# Residue replacements in a minibinder against a MarR family regulator

The target is a DNA-binding MarR family transcriptional regulator from Microbacteriaceae.

Target sequence: MGSNDLQALRFLLKAQGVGRTVSGRDLADHLGMTSASVTALLDRLTKSGHVQRTPHPTNRRSNMITATPGSDEEVRQTLGAMHRRMIDASRALSDVDAELVTTFLAAMTAAVDDVDRESVSS

Starting binder sequence: MSKKAKKFLIKKLKTFAEFYEDFIEYVKEEMEEDDEENEKYNKLIIAFLKFLIKVLRVKIIIIIKEIEKN

Here is the predicted structure of the unmutated complex.
Amino acid sequence: MGSNDLQALRFLLKAQGVGRTVSGRDLADHLGMTSASVTALLDRLTKSGHVQRTPHPTNRRSNMITATPGSDEEVRQTLGAMHRRMIDASRALSDVDAELVTTFLAAMTAAVDDVDRESVSS
Amino acid sequence: MSKKAKKFLIKKLKTFAEFYEDFIEYVKEEMEEDDEENEKYNKLIIAFLKFLIKVLRVKIIIIIKEIEKN
Repeated sequence: MGSNDLQALRFLLKAQGVGRTVSGRDLADHLGMTSASVTALLDRLTKSGHVQRTPHPTNRRSNMITATPGSDEEVRQTLGAMHRRMIDASRALSDVDAELVTTFLAAMTAAVDDVDRESVSS
Repeated sequence: MSKKAKKFLIKKLKTFAEFYEDFIEYVKEEMEEDDEENEKYNKLIIAFLKFLIKVLRVKIIIIIKEIEKN
């Protein structure tokens, strides 16, 4: 499952949770993908059983895209695999070095553009 | 880069930022399951993801300001 595949499923699951319909055009716009690229993505996800394409109930010229049952579980399994790989990579560091890198990243985050900090800091 | 291309890029960057935010939530849930052996590594991972998100948000702001100049 590629990065765009995961993002597509997450978007579909969120939309379904609030009762929104999603077209292929909506998905292309959200993901910043061309129409051709989204079609290829949807073909792959349909073949793997993660999405369904159905005619829109009131507009026959458009299709509804939905995530199938179990796509949420597949998303969580993918995040778990990524998390495990990042833990394994991090274990190359000693405890002291892990804490040092953590502190350094927090300092670098704080140094990057204060605009978001002022927006959030109330 | 055209105005349309800039808007497309903003959407792409926002999608990446949302993914990293969701991943932070996943990692925090794993920490709540009392995984003390990995606590320092999970804190490092969260710090890294927050840095990535910050860089993406700054880039989004810069592109938005470029659109507004026109």

All structures and binding effects here are computed rather than measured, with each design judged by how a model scores its interface.

1. Problem: The starting binder is the first parent sequence. Its Phe19, in helix 1, rests against target Leu6, Leu79 and Met82. Its Lys54, in helix 2, touches target Thr109, Val112 and Asp113 and forms a salt bridge with Asp116. What does Phe19Ile+Lys54Gln do? Solution: The pair is predicted to be tolerated, and the parent sequence stays. Ile19 touches target Gln7 instead, while Gln54 keeps the packing and trades the salt bridge for a hydrogen bond to Asp113. The new contacts may offset the lost ones.

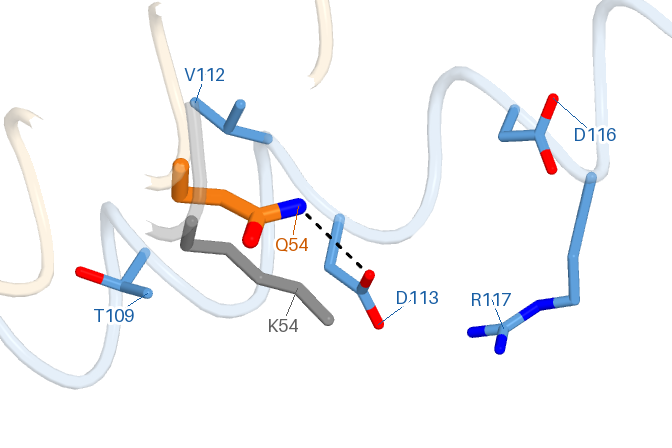
Lys54Gln near target Thr109, Val112, Asp113 and Asp116, with the old side chain gray, the new one orange and target residues blue. These views use one predicted model apiece and draw its polar contacts as dashes; the description keeps to bonds found in a majority of the models.

2. Problem: Binder Lys12, in helix 1, grazes target Leu31 and Gly32, and binder Glu37, in the loop, forms a salt bridge with target Arg91. How does Lys12His+Glu37Tyr fare? Solution: It is level with the parent sequence by the score and is not kept. His12 hydrogen-bonds to the Leu31 backbone and Tyr37 lies against Arg91, perhaps making up for the missing charge pair.

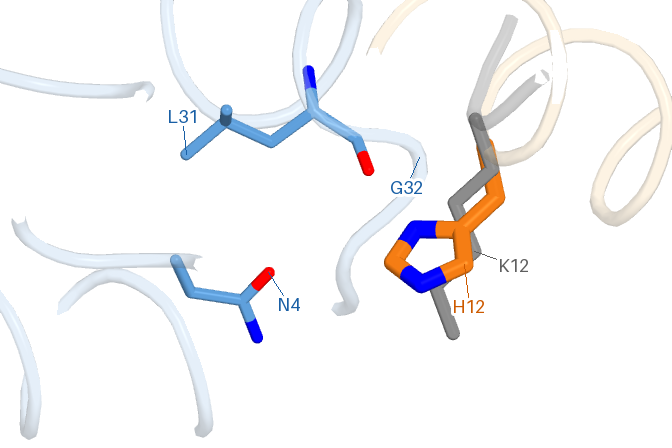
Lys12His beside target Asn4, Leu31 and Gly32.

3. Problem: Binder Glu37 and Lys54 pair with target Arg91 and Asp116, respectively. What follows from Glu37Tyr+Lys54Leu? Solution: Predicted stability hardly changes, so the parent sequence stands. Tyr37 finds no lasting partner, but Leu54 still touches target Thr109, Val112 and Asp113. Binder Lys40 gains a salt bridge to target Glu99, and binder Leu44 reaches target Thr102. Neither original charge pair appears essential.

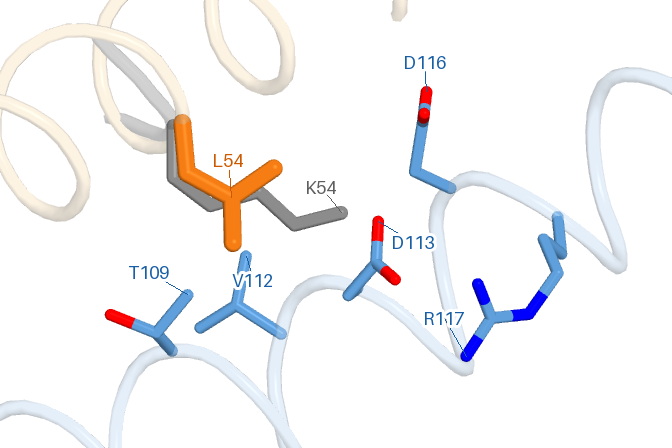
Lys54Leu among target Thr109, Val112, Asp113 and Asp116.

4. Problem: Asn38, in the binder's loop, touches target Ile87 and hydrogen-bonds to Arg91. Binder Phe51, in helix 2, lies against target Met108 and Thr109. What is the effect of Asn38Tyr+Phe51Ala? Solution: The pair is predicted to destabilize the complex and is dropped. Tyr38 keeps Ile87 without the hydrogen bond, Ala51 only brushes target Leu105 and Thr109, and other helix 2 contacts disappear. Lost hydrophobic bulk is a plausible cause, though neither replacement is tested alone.

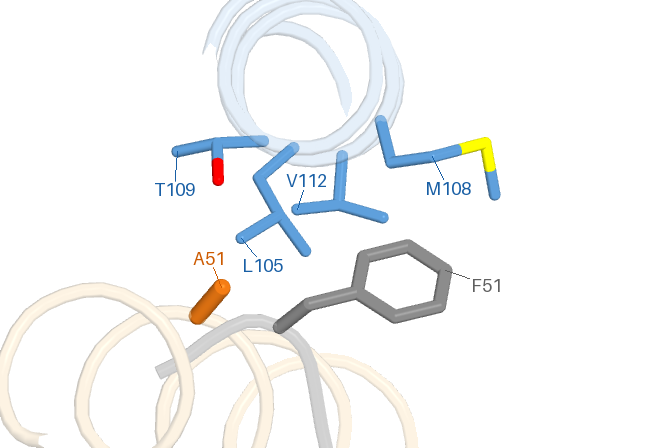
Phe51Ala facing target Leu105, Met108, Thr109 and Val112.

5. Problem: Binder Asn38 contacts target Ile87 and Arg91. How does Asn38Asp compare? Solution: This replacement is predicted to be tolerated but is not carried forward. Similar in size to asparagine, Asp38 stays against Ile87 and forms a salt bridge with Arg91. The higher cost of drawing a charged group out of water may cancel the added attraction.

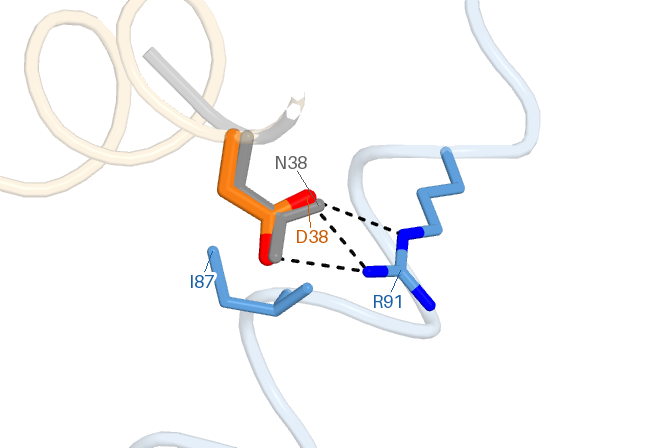
Asn38Asp with target Ile87 and Arg91.

6. Problem: Binder Phe23, in helix 1, sits among target Leu79, Met82, His83 and Met86, while binder Ala47, in helix 2, meets target Thr102 and Leu105. What does Phe23Asn+Ala47Gly do? Solution: By the score the variant is inferior, and it is discarded. Both new residues make only glancing contact, and binder Phe48 loses target Met86. Polar asparagine probably suits this greasy patch poorly, and glycine can loosen a helix, but their effects cannot be separated here.

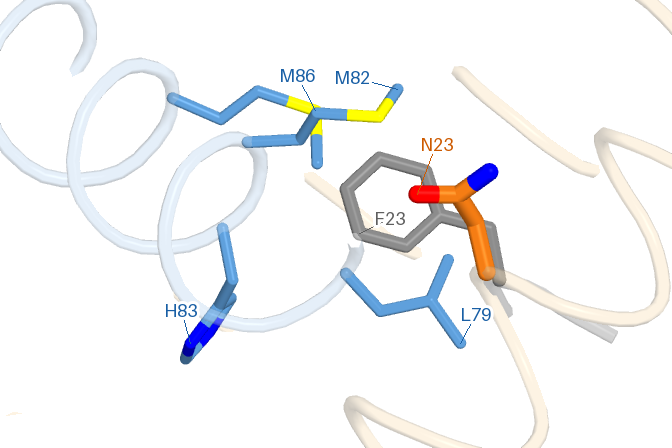
Phe23Asn among target Leu79, Met82, His83 and Met86.

7. Problem: In the binder's helix 2, Tyr41 touches target Ser90, Arg91 and Ala98, and Leu44 touches target Val101. What comes of Tyr41Asn+Leu44Phe? Solution: The combination is predicted to be damaging and is set aside. Asn41 retains only Ser90, now with a hydrogen bond, and Phe44 still meets Val101. Binder Lys40 loses target Asp95, and binder Thr15 loses target Gln7. The larger Phe44 may shift the binder, although either replacement could be responsible.

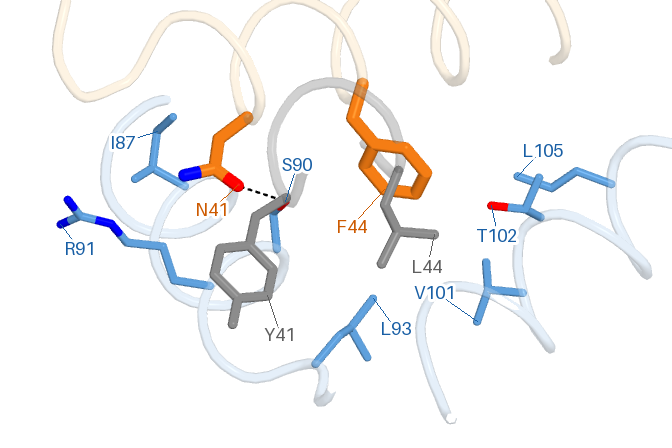
Tyr41Asn+Leu44Phe near target Ser90, Arg91 and Val101.

8. Problem: Binder Lys3, in helix 1, has no lasting target contact, whereas binder Tyr41 meets target Ser90, Arg91 and Ala98. How does Lys3Glu+Tyr41Ala fare? Solution: The score is about even, leaving the parent sequence in place. Glu3 also lacks a partner, and Ala41 merely skims target Ile87, Ser90 and Arg91. Binder Lys40 moves its salt bridge from target Asp95 to Glu99. The tyrosine ring seems dispensable.

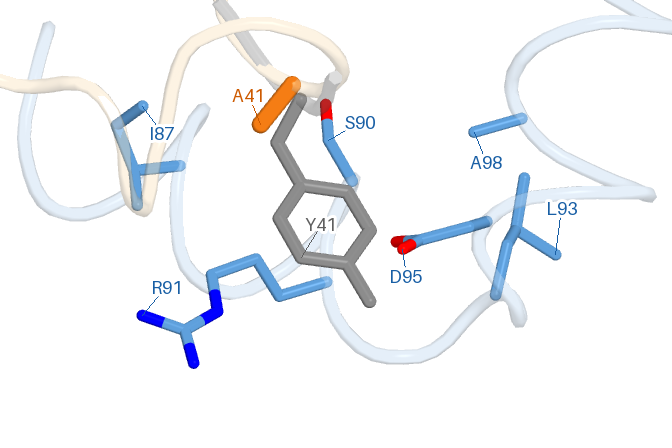
Tyr41Ala near target Ile87, Ser90, Arg91 and Ala98.

9. Problem: Binder Phe8, in helix 1, lies against Gly32 and Met33 in a target loop. What is the effect of Phe8Met? Solution: It is predicted to stabilize the complex and enters the parent sequence. Met8 rests against Met33, with no new partner to explain the gain. A flexible hydrophobic chain may follow this loop more easily than a rigid ring.

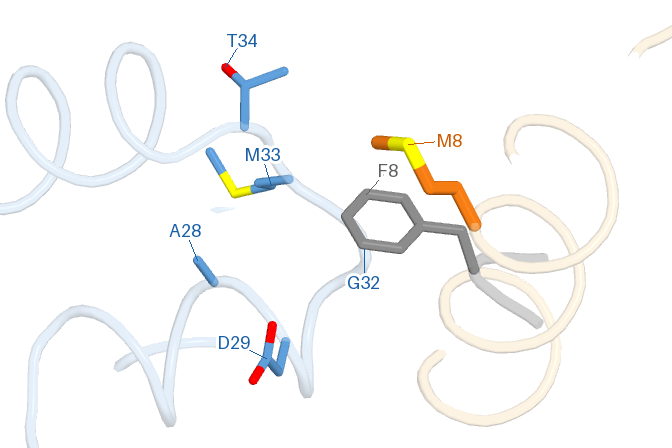
Phe8Met beside target Gly32, Met33 and Thr34.

10. Problem: Binder Lys40, in helix 2, forms a salt bridge with target Asp95, and binder Lys54 now forms one with target Asp113. What does Lys40Ala+Lys54Gln do? Solution: The pair is predicted to be tolerated and is not adopted. Ala40 still touches Asp95, and Gln54 keeps its packing and hydrogen-bonds to Asp113. Binder Tyr41 gains a hydrogen bond to Asp95 and binder Leu44 reaches target Ala98, which may compensate for the lost charges.

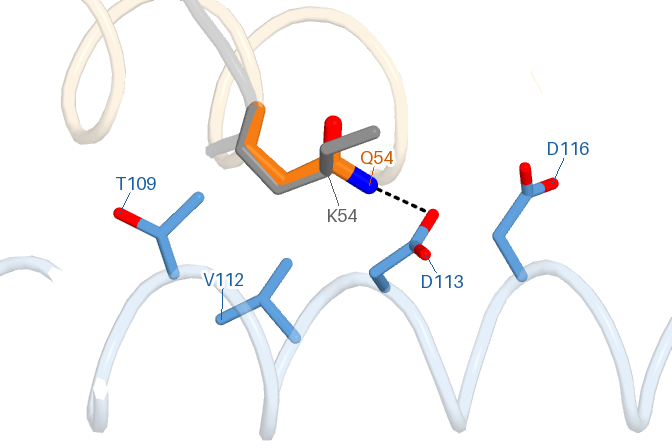
Lys54Gln with target Thr109, Val112, Asp113 and Asp116.

11. Problem: Binder Ile62, late in helix 2, makes no persistent contact with the target. What follows from Ile62Phe? Solution: The variant is comparable by the score, and the parent sequence remains. Phe62 likewise has no partner, probably because the position lies outside the interface. Elsewhere, binder Lys11 loses its packing against target Asp29.

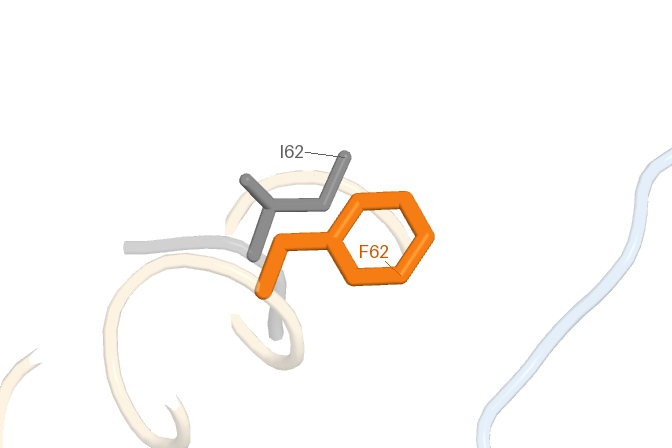
Ile62Phe, with no target residue close enough to draw.

12. Problem: Binder Lys40 and Lys54 pair with target Asp95 and Asp113. How does Lys40Ala+Lys54Glu compare? Solution: It is predicted neither to stabilize nor to destabilize the complex, and is not kept. Ala40 and its neighbors behave as in trial 10. Glu54 still touches target Thr109, Val112 and Asp113, despite the like charges of Asp113 and Asp116 nearby. Charge at position 54 therefore seems to matter little.

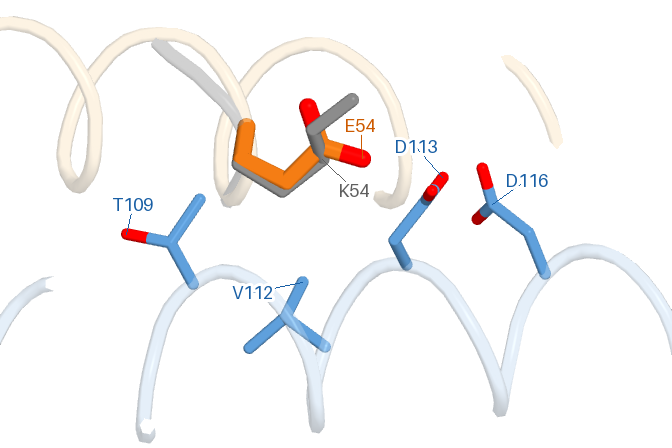
Lys54Glu near target Thr109, Val112, Asp113 and Asp116.

13. Problem: Binder Tyr41 lies against target Ser90, Arg91 and Ala98. What does Tyr41Ile do alone? Solution: Isoleucine is predicted to be tolerated, and the parent sequence is unchanged. Ile41 meets target Ile87 and Ser90, while the salt bridge of binder Lys40 switches from target Asp95 to Glu99. As with alanine, rearranged contacts may cover for the missing ring.

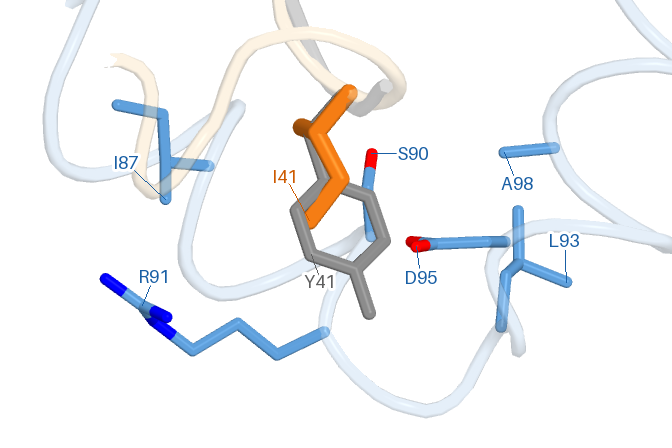
Tyr41Ile beside target Ile87, Ser90, Arg91 and Ala98.

14. Problem: Binder Phe23 contacts target Leu79, Met82, His83 and Met86. How does Phe23Leu fare? Solution: By the score it roughly matches the parent sequence, which is retained. Leu23 keeps only Leu79, binder Leu49 reaches Met86, and binder Phe16 loses target Gln7. Together with trial 6, this suggests that hydrophobic character matters more here than an aromatic ring.

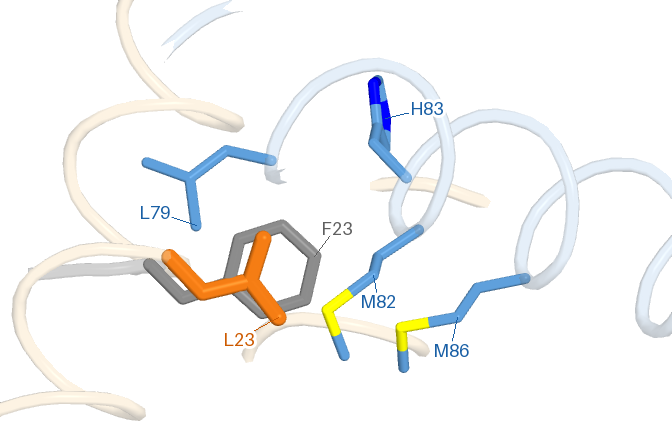
Phe23Leu facing target Leu79, Met82, His83 and Met86.

15. Problem: Binder Lys11, in helix 1, touches target Asp29 and Gly32 and hydrogen-bonds to the Asp29 backbone. Binder Tyr41 meets target Ser90, Arg91 and Ala98. What comes of Lys11Asn+Tyr41His? Solution: The pair is predicted to be advantageous, and both join Met8 in the parent sequence. Asn11 preserves the backbone bond, while His41 touches Ser90 and Arg91 and hydrogen-bonds to both the backbone and side chain of Ser90. Binder Met8 and Phe19 gain target Gly32 and Arg10, respectively, though binder Phe16 loses target Gln7 and binder Lys40 loses its salt bridge to target Asp95. The Ser90 bonds may help, but neither replacement can be credited alone.

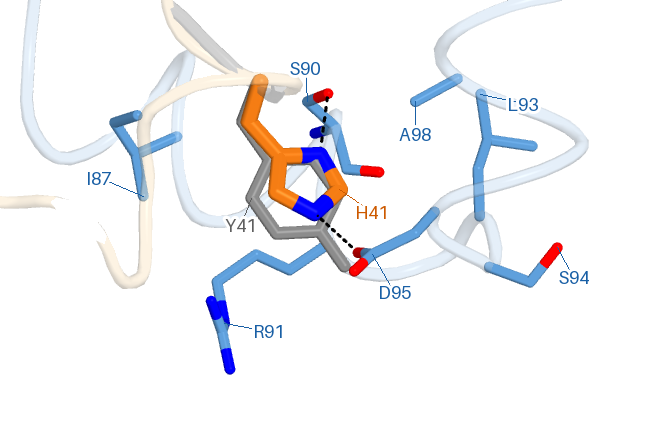
Tyr41His near target Ser90, Arg91, Asp95 and Ala98.

16. Problem: Binder Thr15, in helix 1, touches target Gln7 and hydrogen-bonds to the backbone and side chain of target His30. What is the effect of Thr15Ala? Solution: It is predicted to be tolerated but is not taken forward. Ala15 nestles against target His30 and Leu31. Binder Glu18 gains a salt bridge to target Lys14, while binder Phe19 loses target Arg10. The new contacts may balance the missing hydrogen bonds.

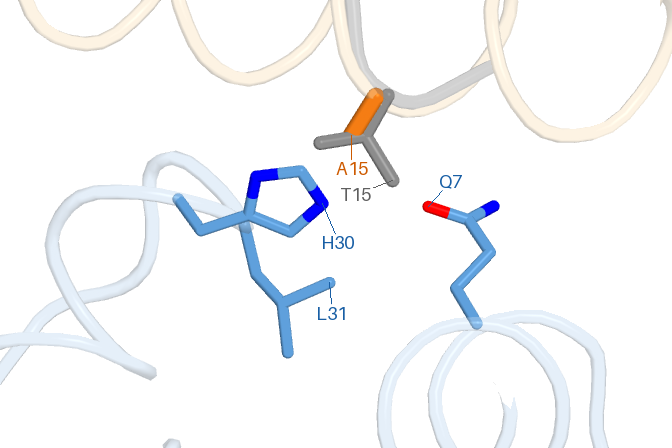
Thr15Ala with target Gln7, His30 and Leu31.

17. Problem: Binder Thr15 engages target Gln7 and His30, and its helix neighbor Phe16 grazes target Ser3. What does Thr15Gln+Phe16Lys do? Solution: The variant is inferior by the score and is dropped. Gln15 hydrogen-bonds with Gln7 and the His30 backbone and touches target Leu31, while Lys16 has no lasting partner. Binder Met8 loses target Gly32, Met33 and Thr34. A shift of helix 1 away from that loop may explain the result, and either replacement could cause it.

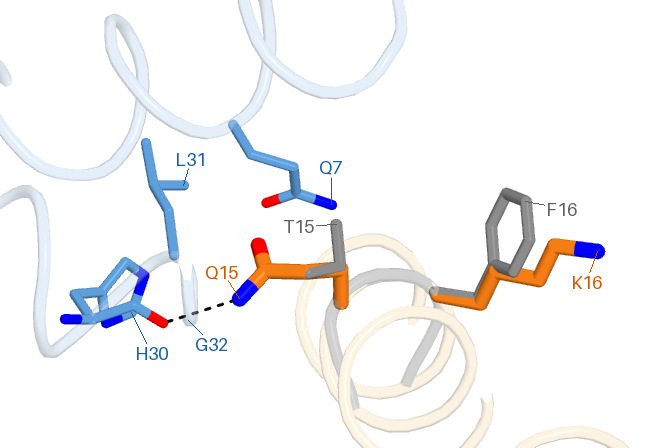
Thr15Gln+Phe16Lys near target Gln7, His30, Leu31 and Gly32, with the old binder laid onto the new pose.

18. Problem: Binder Phe19 now touches target Leu6, Gln7, Arg10, Leu79 and Met82. How does Phe19Ile fare alone? Solution: The replacement is predicted to destabilize the complex, so phenylalanine stays. Ile19 keeps Leu6, Gln7 and Arg10 but misses Leu79 and Met82, and binder Met8 loses target Thr34. The longer ring probably helps span these target helices. Since the same replacement is tolerated alongside Lys54Gln in trial 1, its cost seems to depend on the surrounding sequence.

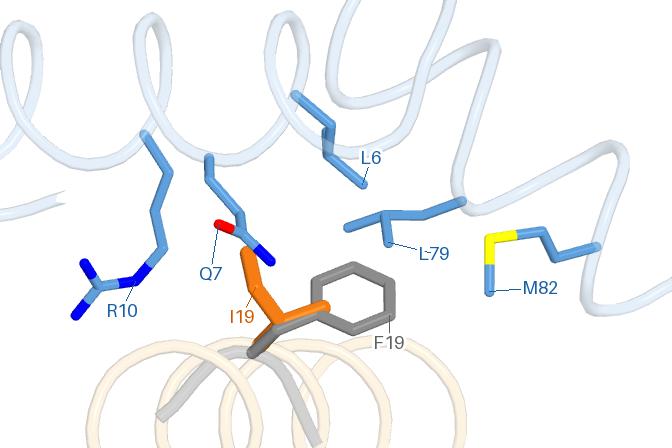
Phe19Ile among target Leu6, Gln7, Arg10, Leu79 and Met82.

The best design carries Phe8Met+Lys11Asn+Tyr41His. It is far superior to the starting binder by the score, and its interface is predicted with confidence.

Final binder sequence: MSKKAKKMLINKLKTFAEFYEDFIEYVKEEMEEDDEENEKHNKLIIAFLKFLIKVLRVKIIIIIKEIEKN

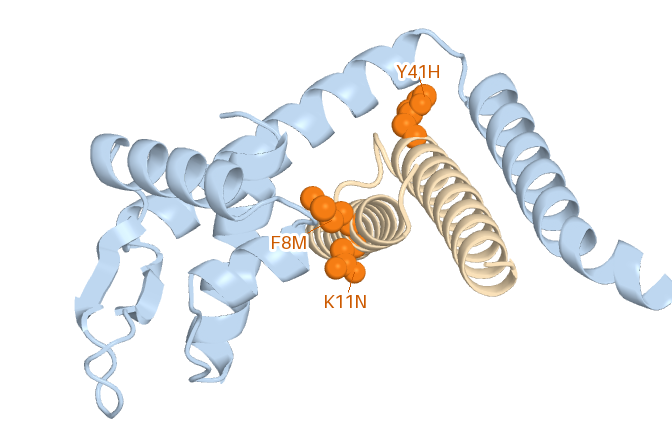
The whole final complex, with the target pale blue, the binder pale orange and the side chains that differ from the start as orange spheres.

Against this target, the predictions favor a hydrophobic face shared between the binder's helices. In helix 1, Phe19 reaches from target Leu6 to Leu79 and Met82, and position 23 accepts phenylalanine or leucine. In helix 2, Ala47 and Phe51 cover the target surface from Thr102 to Thr109. Binder Tyr26, Ile45 and Phe48 add packing, and Asp22 pairs with target Arg10 and Lys14, although these binder positions are untested.

Around that face, the predictions favor flexible methionine at binder position 8, and asparagine at 11 together with histidine at 41, which hydrogen-bond to target Asp29 and Ser90. The charges at binder positions 37, 40 and 54 appear dispensable, position 38 accepts asparagine or aspartate, and position 15 accepts threonine or alanine.

The predictions disfavor isoleucine at binder position 19 in the final design. They also disfavor Asn38Tyr+Phe51Ala, Phe23Asn+Ala47Gly, Tyr41Asn+Leu44Phe and Thr15Gln+Phe16Lys. The blame within each pair is unresolved, but most of them swap a phenylalanine for a tiny, polar or charged residue, which makes that the main kind of change to avoid.